User: A methionine near the end of a helix marks a largely nonpolar site on my target, the stress response regulator gls24 homolog from Lactobacillales, possibly just one domain of it.

Target: MTTTNTNQATKTNVDQHLTFDDSVIEKIAGITATRVPGIISLDGNMFSEFADKVSSGNNMTKGINADVGEKQVAIKMDATIEYGKSAPEIFEAVCKEIDSALDKMTGLKLVKFELHVNDVKTREELKKDDDKQVS

Starting 74-residue minibinder: SDDEEEARELMDKFMDAFEDIYSEAKKNGGKIDEDKAKEKFDEVLGESDNEDIVKAFKDLAKDYIKFLKKLFKQ

How do they meet?

Model: That methionine, target M105, touches M15, F18, E19 and Y22 on binder helix 1, while Y64 on helix 3 hydrogen-bonds to its backbone. Binder F67 lies among target F20, V24, I25 and L108, and binder D12 forms a salt bridge with target R35. All structures and binding changes here are computed, not measured.

User: Call the best design so far the reference. How should the F18Y/D52N/L60F/F67K candidate rank against it?

Model: Far below, by prediction, with no reliable placement on the target. F67K puts a charge where a ring fills a hydrophobic patch, and F18Y adds a hydroxyl near target M105. Either could be costly to bury, though neither is tested alone.

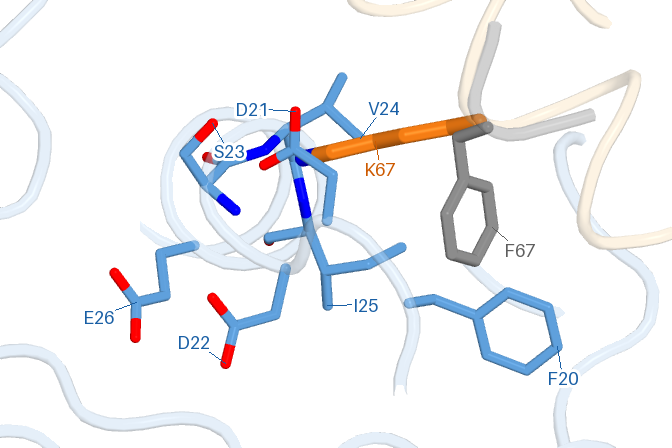
F67K overlaid on the reference pose near target F20, V24 and I25, with the old side chain gray, the new orange and target residues blue. These views use one predicted model apiece and draw its polar contacts as dashes; the text goes by what most predictions agree on, which may be fewer bonds.

User: Characterise the effect of M11D/D12E/E19Q/Y64A.

Model: Very unfavourable: predicted binding suffers badly, and the pose is uncertain. Alanine cannot make binder Y64's hydrogen bond, and aspartate is a poor substitute for binder M11 against target I31. Both are plausible causes.

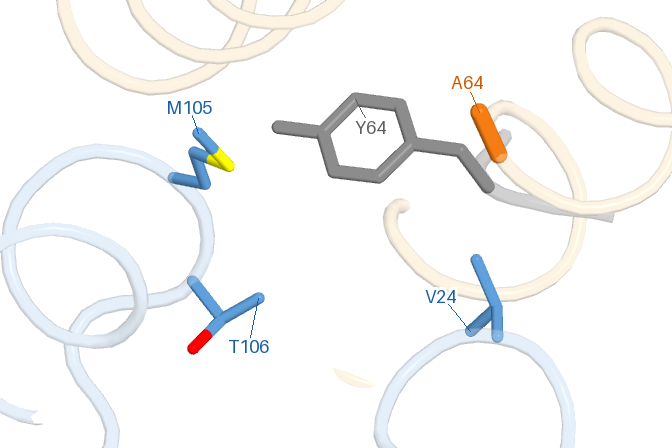
Y64A overlaid on the reference pose beside target V24, M105 and T106.

User: Which is expected to bind more tightly, R8K/F18K/F67Y/L71V or the reference?

Model: The reference, by a wide margin. The candidate has no dependable pose, but F18K would bring a charge against target M105, and F67Y a hydroxyl into the nonpolar patch around target I25.

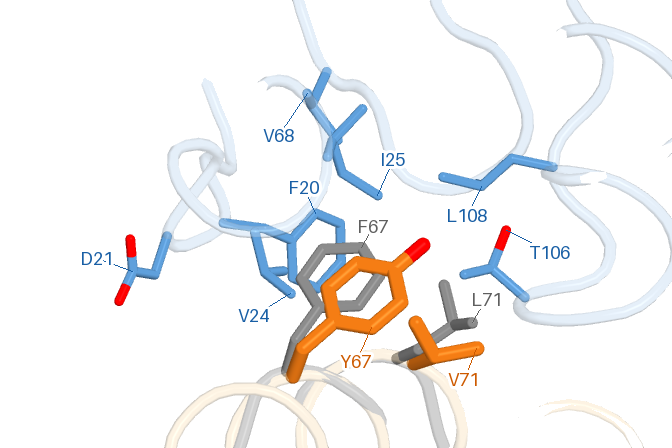
F67Y/L71V overlaid on the reference pose near target F20, I25, T106 and L108.

User: Does E4M/F18W/Y22F/K73P reduce the binder's hold?

Model: Yes, the modelled hold is reduced. Binder M4 and F22 keep the old contacts, and loop position 73 stays off the target. Binder W18 reaches target I28 as well as M105, but binder M15, D63 and Y64 each lose some packing. The bulkier ring may be displacing its neighbours.

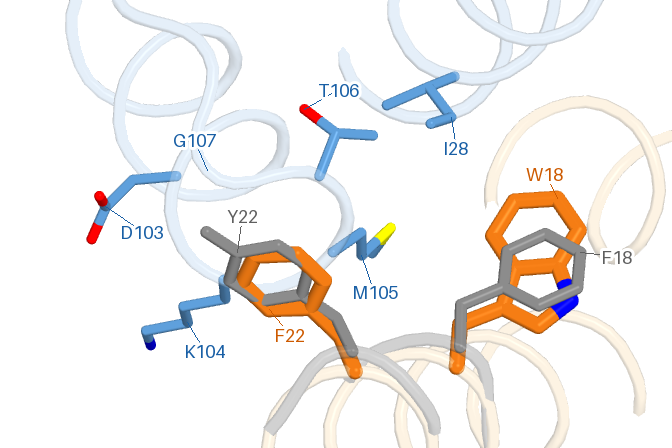
Y22F/F18W with target I28, M105, T106 and G107.

User: What's the verdict on I53M/L71Q?

Model: Favourable: predicted binding improves, and this candidate becomes the reference. On helix 3, M53 gains a contact with target A51. Where leucine only rests against target T106, Q71 hydrogen-bonds to the backbones of target E70 and T106, suggesting this edge suits a polar tip. Binder E4 also gains a hydrogen bond to target S48. The credit cannot be divided between the substitutions.

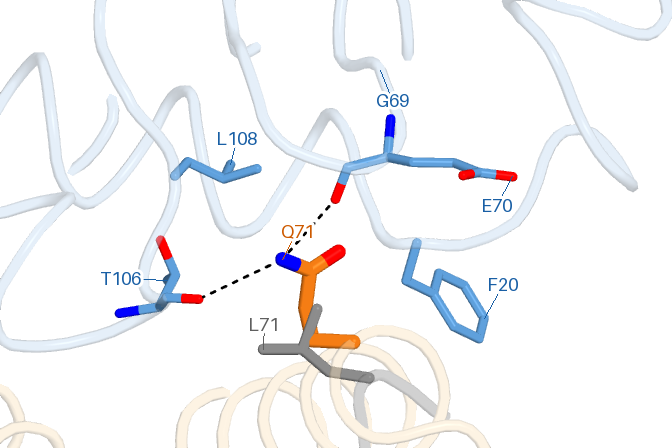
L71Q with target E70, T106 and L108.

User: In which direction does E19A/Y22F/K55N/D63G push binding?

Model: Nowhere much in the prediction, so the reference stays. Binder F22 covers target K104 through G107 as tyrosine does, so the hydroxyl seems dispensable. Binder A19 and G63 only graze the target, while K55N removes a like charge near target K53. Small losses and gains may cancel.

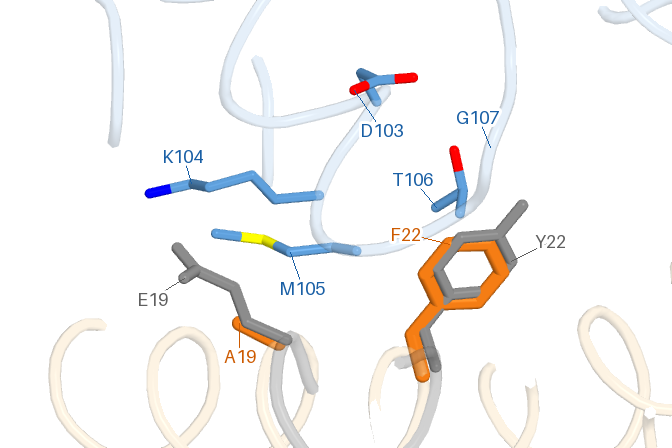
Y22F/E19A beside target K104 through G107.

User: Where does D3E/K70N rank?

Model: About level in predicted binding, and it is not kept. Binder position 3 loses touch with target A51, and position 70 loses its salt bridge to target D21. That bridge apparently adds little, as is common when water competes for the charges.

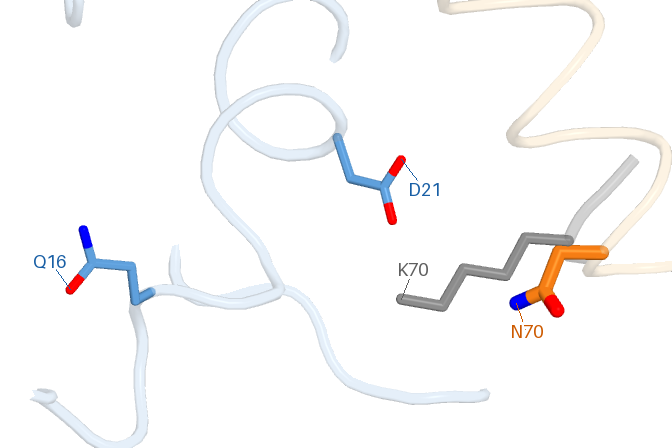
K70N with target Q16 and D21.

User: Describe the effect of F67E/L68F.

Model: Strongly unfavourable for computed binding. Binder F67's contacts with target I25, V68, T106 and L108 disappear, and the glutamate sits against target F20 and V24, close to the negative D21. Binder F68 reaches target L18, and the whole pose shifts. Lost hydrophobic burial and charge repulsion are likely contributors.

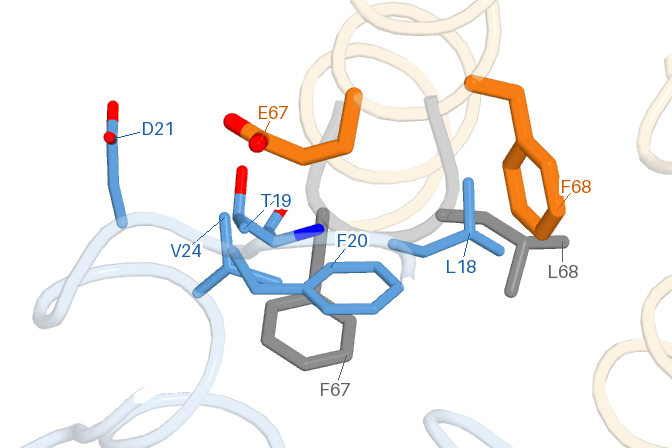
F67E/L68F near target L18, F20, D21 and V24, with the old binder overlaid on the new pose.

User: Compare M11E/M15L/L60F/Q71K with the reference: which is predicted to bind more tightly?

Model: The candidate, and all its substitutions carry forward. Binder E11 keeps contact with target I31 and adds a salt bridge to R35, while binder L15 still touches I31 and M105. Binder F60 spreads across target V24, K27, I28 and I31, and binder K71 trades glutamine's hydrogen bonds for contact with target T106 and G107. Binder R8 also gains a backbone hydrogen bond with R35. The broader ring and new charge pair plausibly help, though neither is isolated. L60F's earlier poor showing probably reflects its companions.

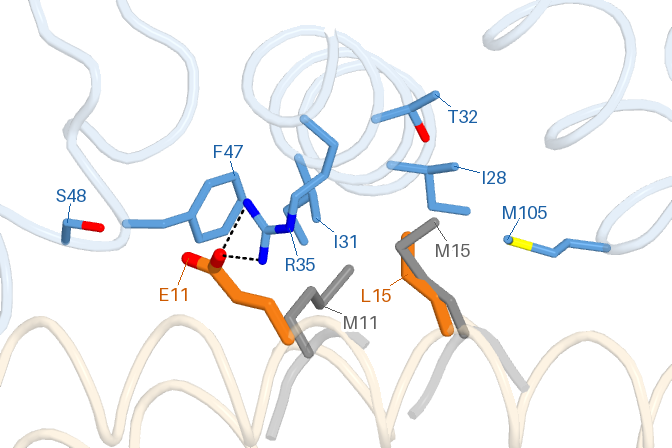
M11E/M15L with target I31, R35 and M105.

User: Does E19Y/D63A loosen the hold?

Model: No, the expected hold is about the same, and the reference stands. Binder Y19 keeps target K104 but loses M105, while binder A63 touches target F20 as well as V24. Neither acid appears essential.

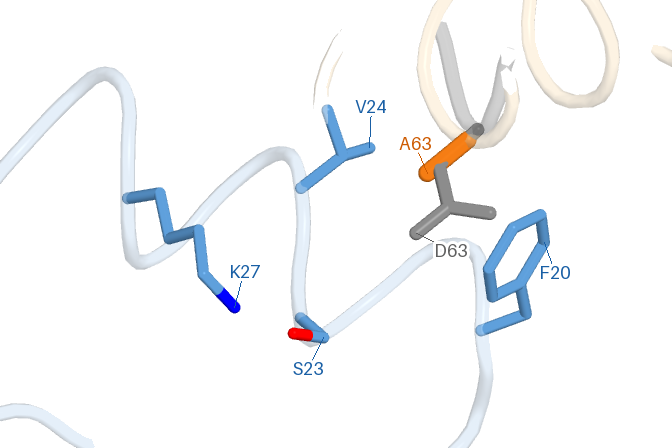
D63A with target F20, V24 and K27.

User: And the verdict on Y64W/K71Y?

Model: Unfavourable, with much weaker predicted binding and no trustworthy pose. Tryptophan is aromatic, but it is larger than binder Y64 and lacks its hydroxyl, so it probably cannot reproduce the bond to target M105's backbone. A ring at binder position 71 might also crowd target T106.

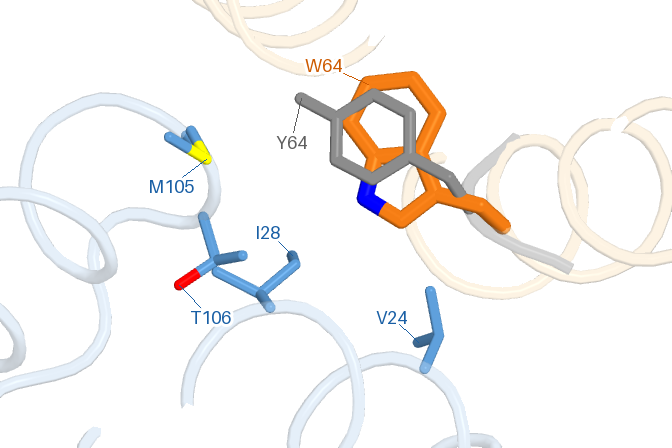
Y64W overlaid on the reference pose near target V24, I28 and M105.

User: Which way does D12W/E19W/Y22K/Y64D move binding?

Model: Steeply downward in the model, leaving the arrangement unresolved. Both binder tyrosines beside target M105 become charged residues, which likely dismantles the packing there. The added tryptophans cannot be judged separately.

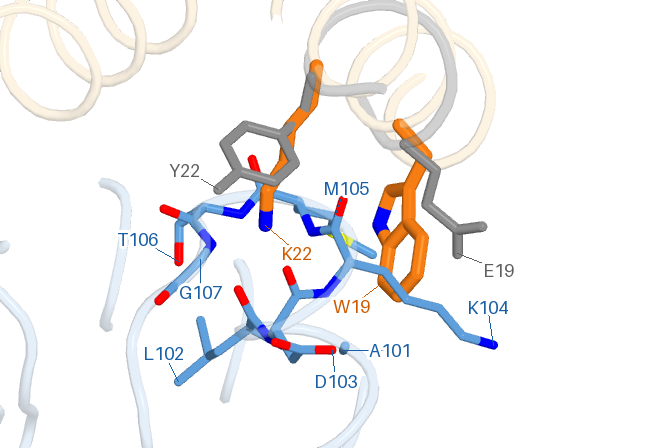
Y22K/E19W overlaid on the reference pose along target K104 through G107.

User: How should R8M/E19A be ranked?

Model: Level with the reference, by prediction, so it is not adopted. Binder M8 keeps the contact and backbone hydrogen bond with target R35, and removing arginine's like charge brings no evident net gain. Binder A19 still touches target K104, again suggesting that glutamate is optional there.

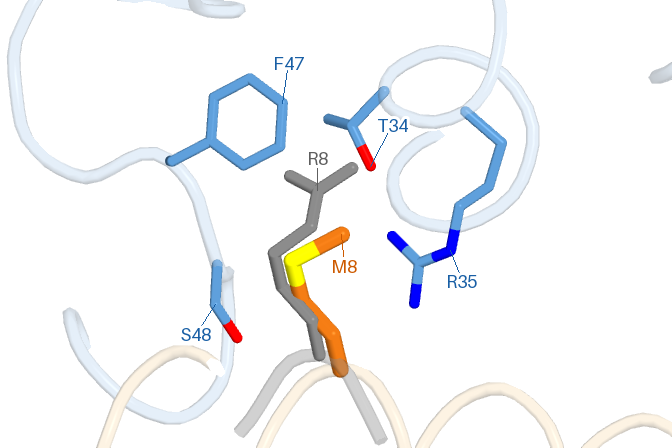
R8M with target T34, R35 and F47.

User: Characterise what E4K/A7M/F18Q/K70R does.

Model: Predicted binding suffers greatly, and no clear pose emerges. Binder positions 4 and 7 only skim the target in the reference, whereas F18 lies against target I28 and M105. A polar glutamine at that hydrophobic spot is the likeliest culprit.

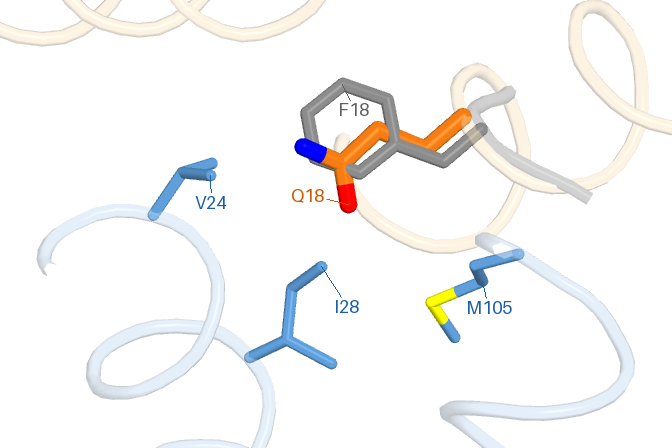
F18Q overlaid on the reference pose near target V24, I28 and M105.

User: Which has the tighter modelled binding, D3Y/L15I/F18I/E19W or the reference?

Model: The reference is predicted far tighter, and the candidate cannot be placed with confidence. Isoleucine keeps binder positions 15 and 18 nonpolar but branches close to the backbone, so shape may matter around target M105. The bulky tryptophan could also interfere.

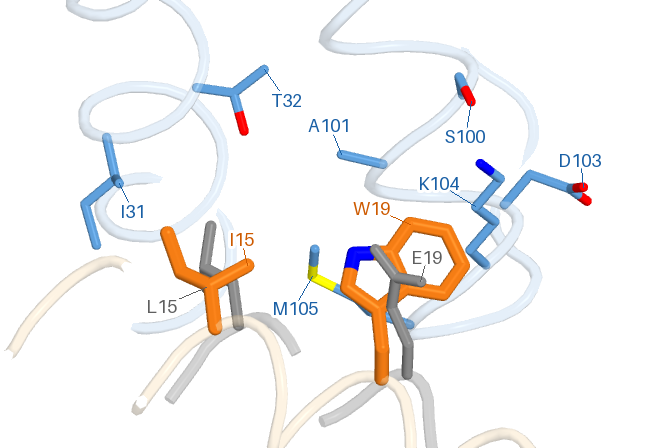
E19W/L15I overlaid on the reference pose near target I31, K104 and M105.

User: Does D12A/A56E weaken the grip?

Model: No, the computed grip is essentially unaffected, and the reference remains. Binder A12 gives up the salt bridge to target R35, perhaps cheaply because binder E11 is still available to pair with it. On helix 3, E56 touches target F50 just as alanine does.

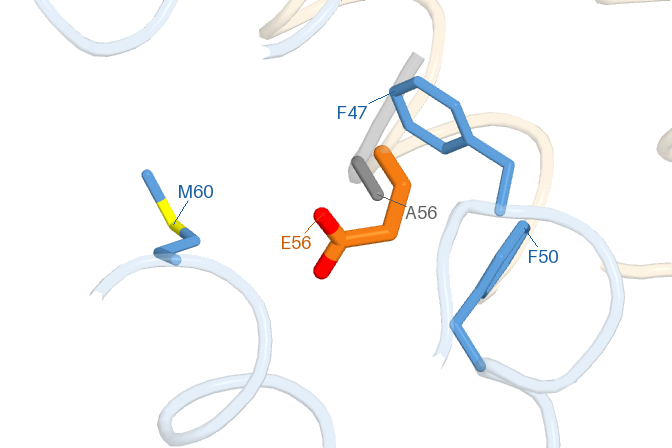
A56E with target F47, F50 and M60.

User: What's the verdict on E11V/D52N/Y64I/K70N?

Model: Unfavourable, with far weaker binding expected. Binder V11 leaves target I31 and R35 for F50, binder I64 loses the hydrogen bond to target M105, and binder N70 drops the bridge to target D21. The pose shifts, with binder N52 just brushing target A51. Since K70N is tolerated in an earlier candidate, positions 11 and 64 are the stronger suspects.

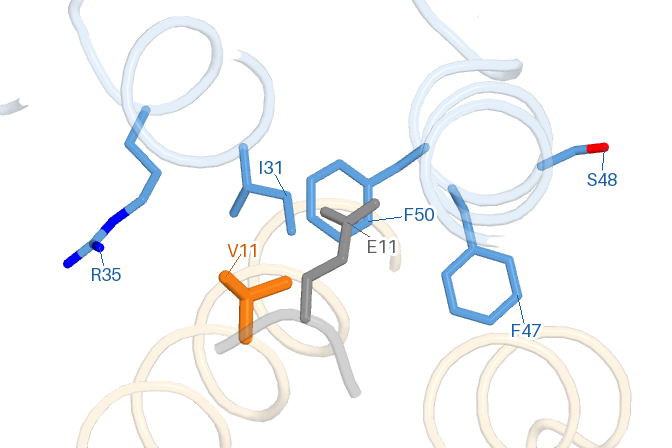
E11V with target I31, R35 and F50.

User: In which direction does E4S/D12E/K66R/K70R push binding?

Model: Predicted binding stays about put, as does the reference. Binder R70 swaps the bridge with target D21 for one with D22 and touches F20. Binder E12 hardly reaches target R35, and binder S4 and R66 make no steady contact. These polar positions seem forgiving.

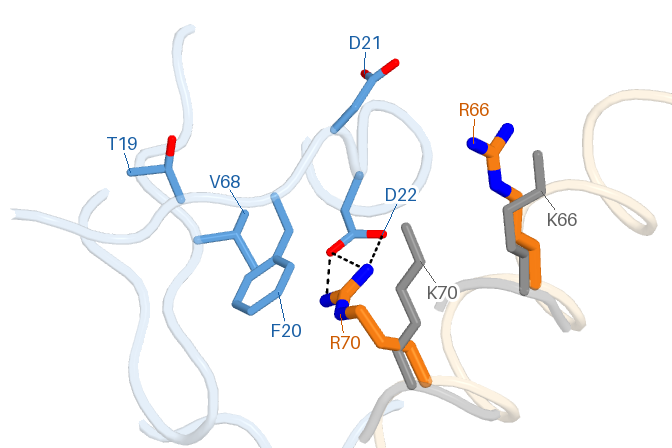
K70R/K66R with target F20, D21 and D22.

User: How should E11L/Y22I rank against the reference?

Model: Far below it in the prediction, with no settled pose. Leucine cannot form binder E11's salt bridge, and isoleucine lacks the ring that covers target K104 through G107. The starting design docks with an uncharged methionine at position 11, so lost charge alone seems an incomplete explanation.

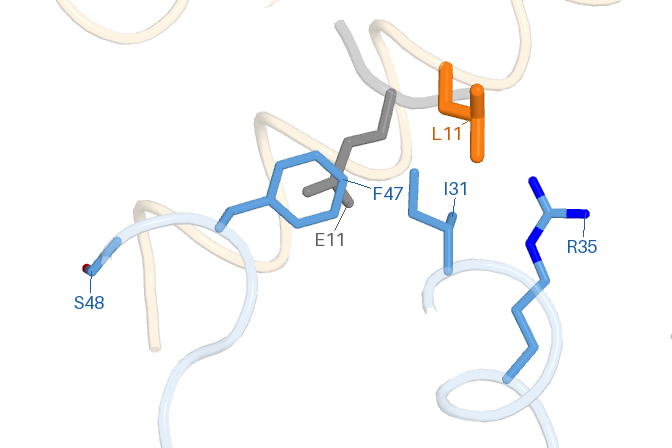
E11L overlaid on the reference pose near target I31 and R35.

User: Which design is best overall?

Model: The one carrying M11E/M15L/I53M/L60F/L71K, which is predicted to bind far better than the start, with a confidently modelled interface.

Its sequence: SDDEEEARELEDKFLDAFEDIYSEAKKNGGKIDEDKAKEKFDEVLGESDNEDMVKAFKDFAKDYIKFLKKKFKQ

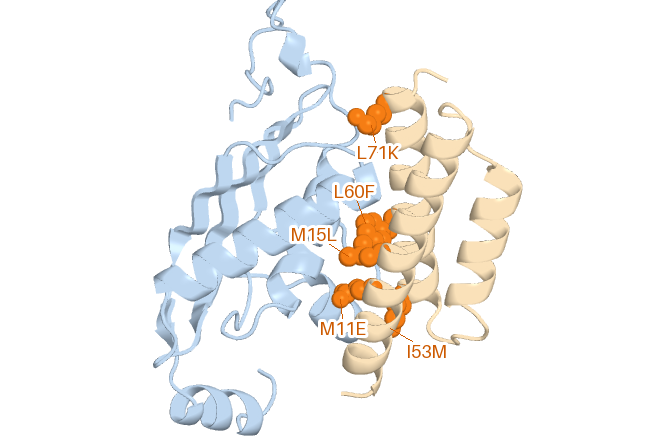
The final complex, with the target pale blue, the binder pale orange and side chains that differ from the start as orange spheres.

User: What does this target want from a binder?

Model: The predictions favour a closely fitted, largely aromatic cluster around target M105: leucine or methionine at binder position 15, phenylalanine at 18, tyrosine or phenylalanine at 22, and tyrosine at 64 for the backbone hydrogen bond. Alongside it, they favour binder F67 in the patch formed by target F20, V24, I25 and L108, and binder F60 along the target helix from V24 to I31.

At the edges, they favour glutamate at binder position 11, touching target I31 and pairing with R35, and a long, polar-tipped side chain at 71. Methionine at 53 also accompanies a gain. Binder positions 8, 12, 19, 63 and 70 tolerate some substitutions, even when a salt bridge is lost.

Because the substitutions come in groups, these preferences are inferences. Still, every candidate that replaces binder F18, Y64 or F67 is predicted to bind worse, even with another aromatic residue. The predictions argue against putting charge into that core, enlarging its rings or trading them for small or branched side chains.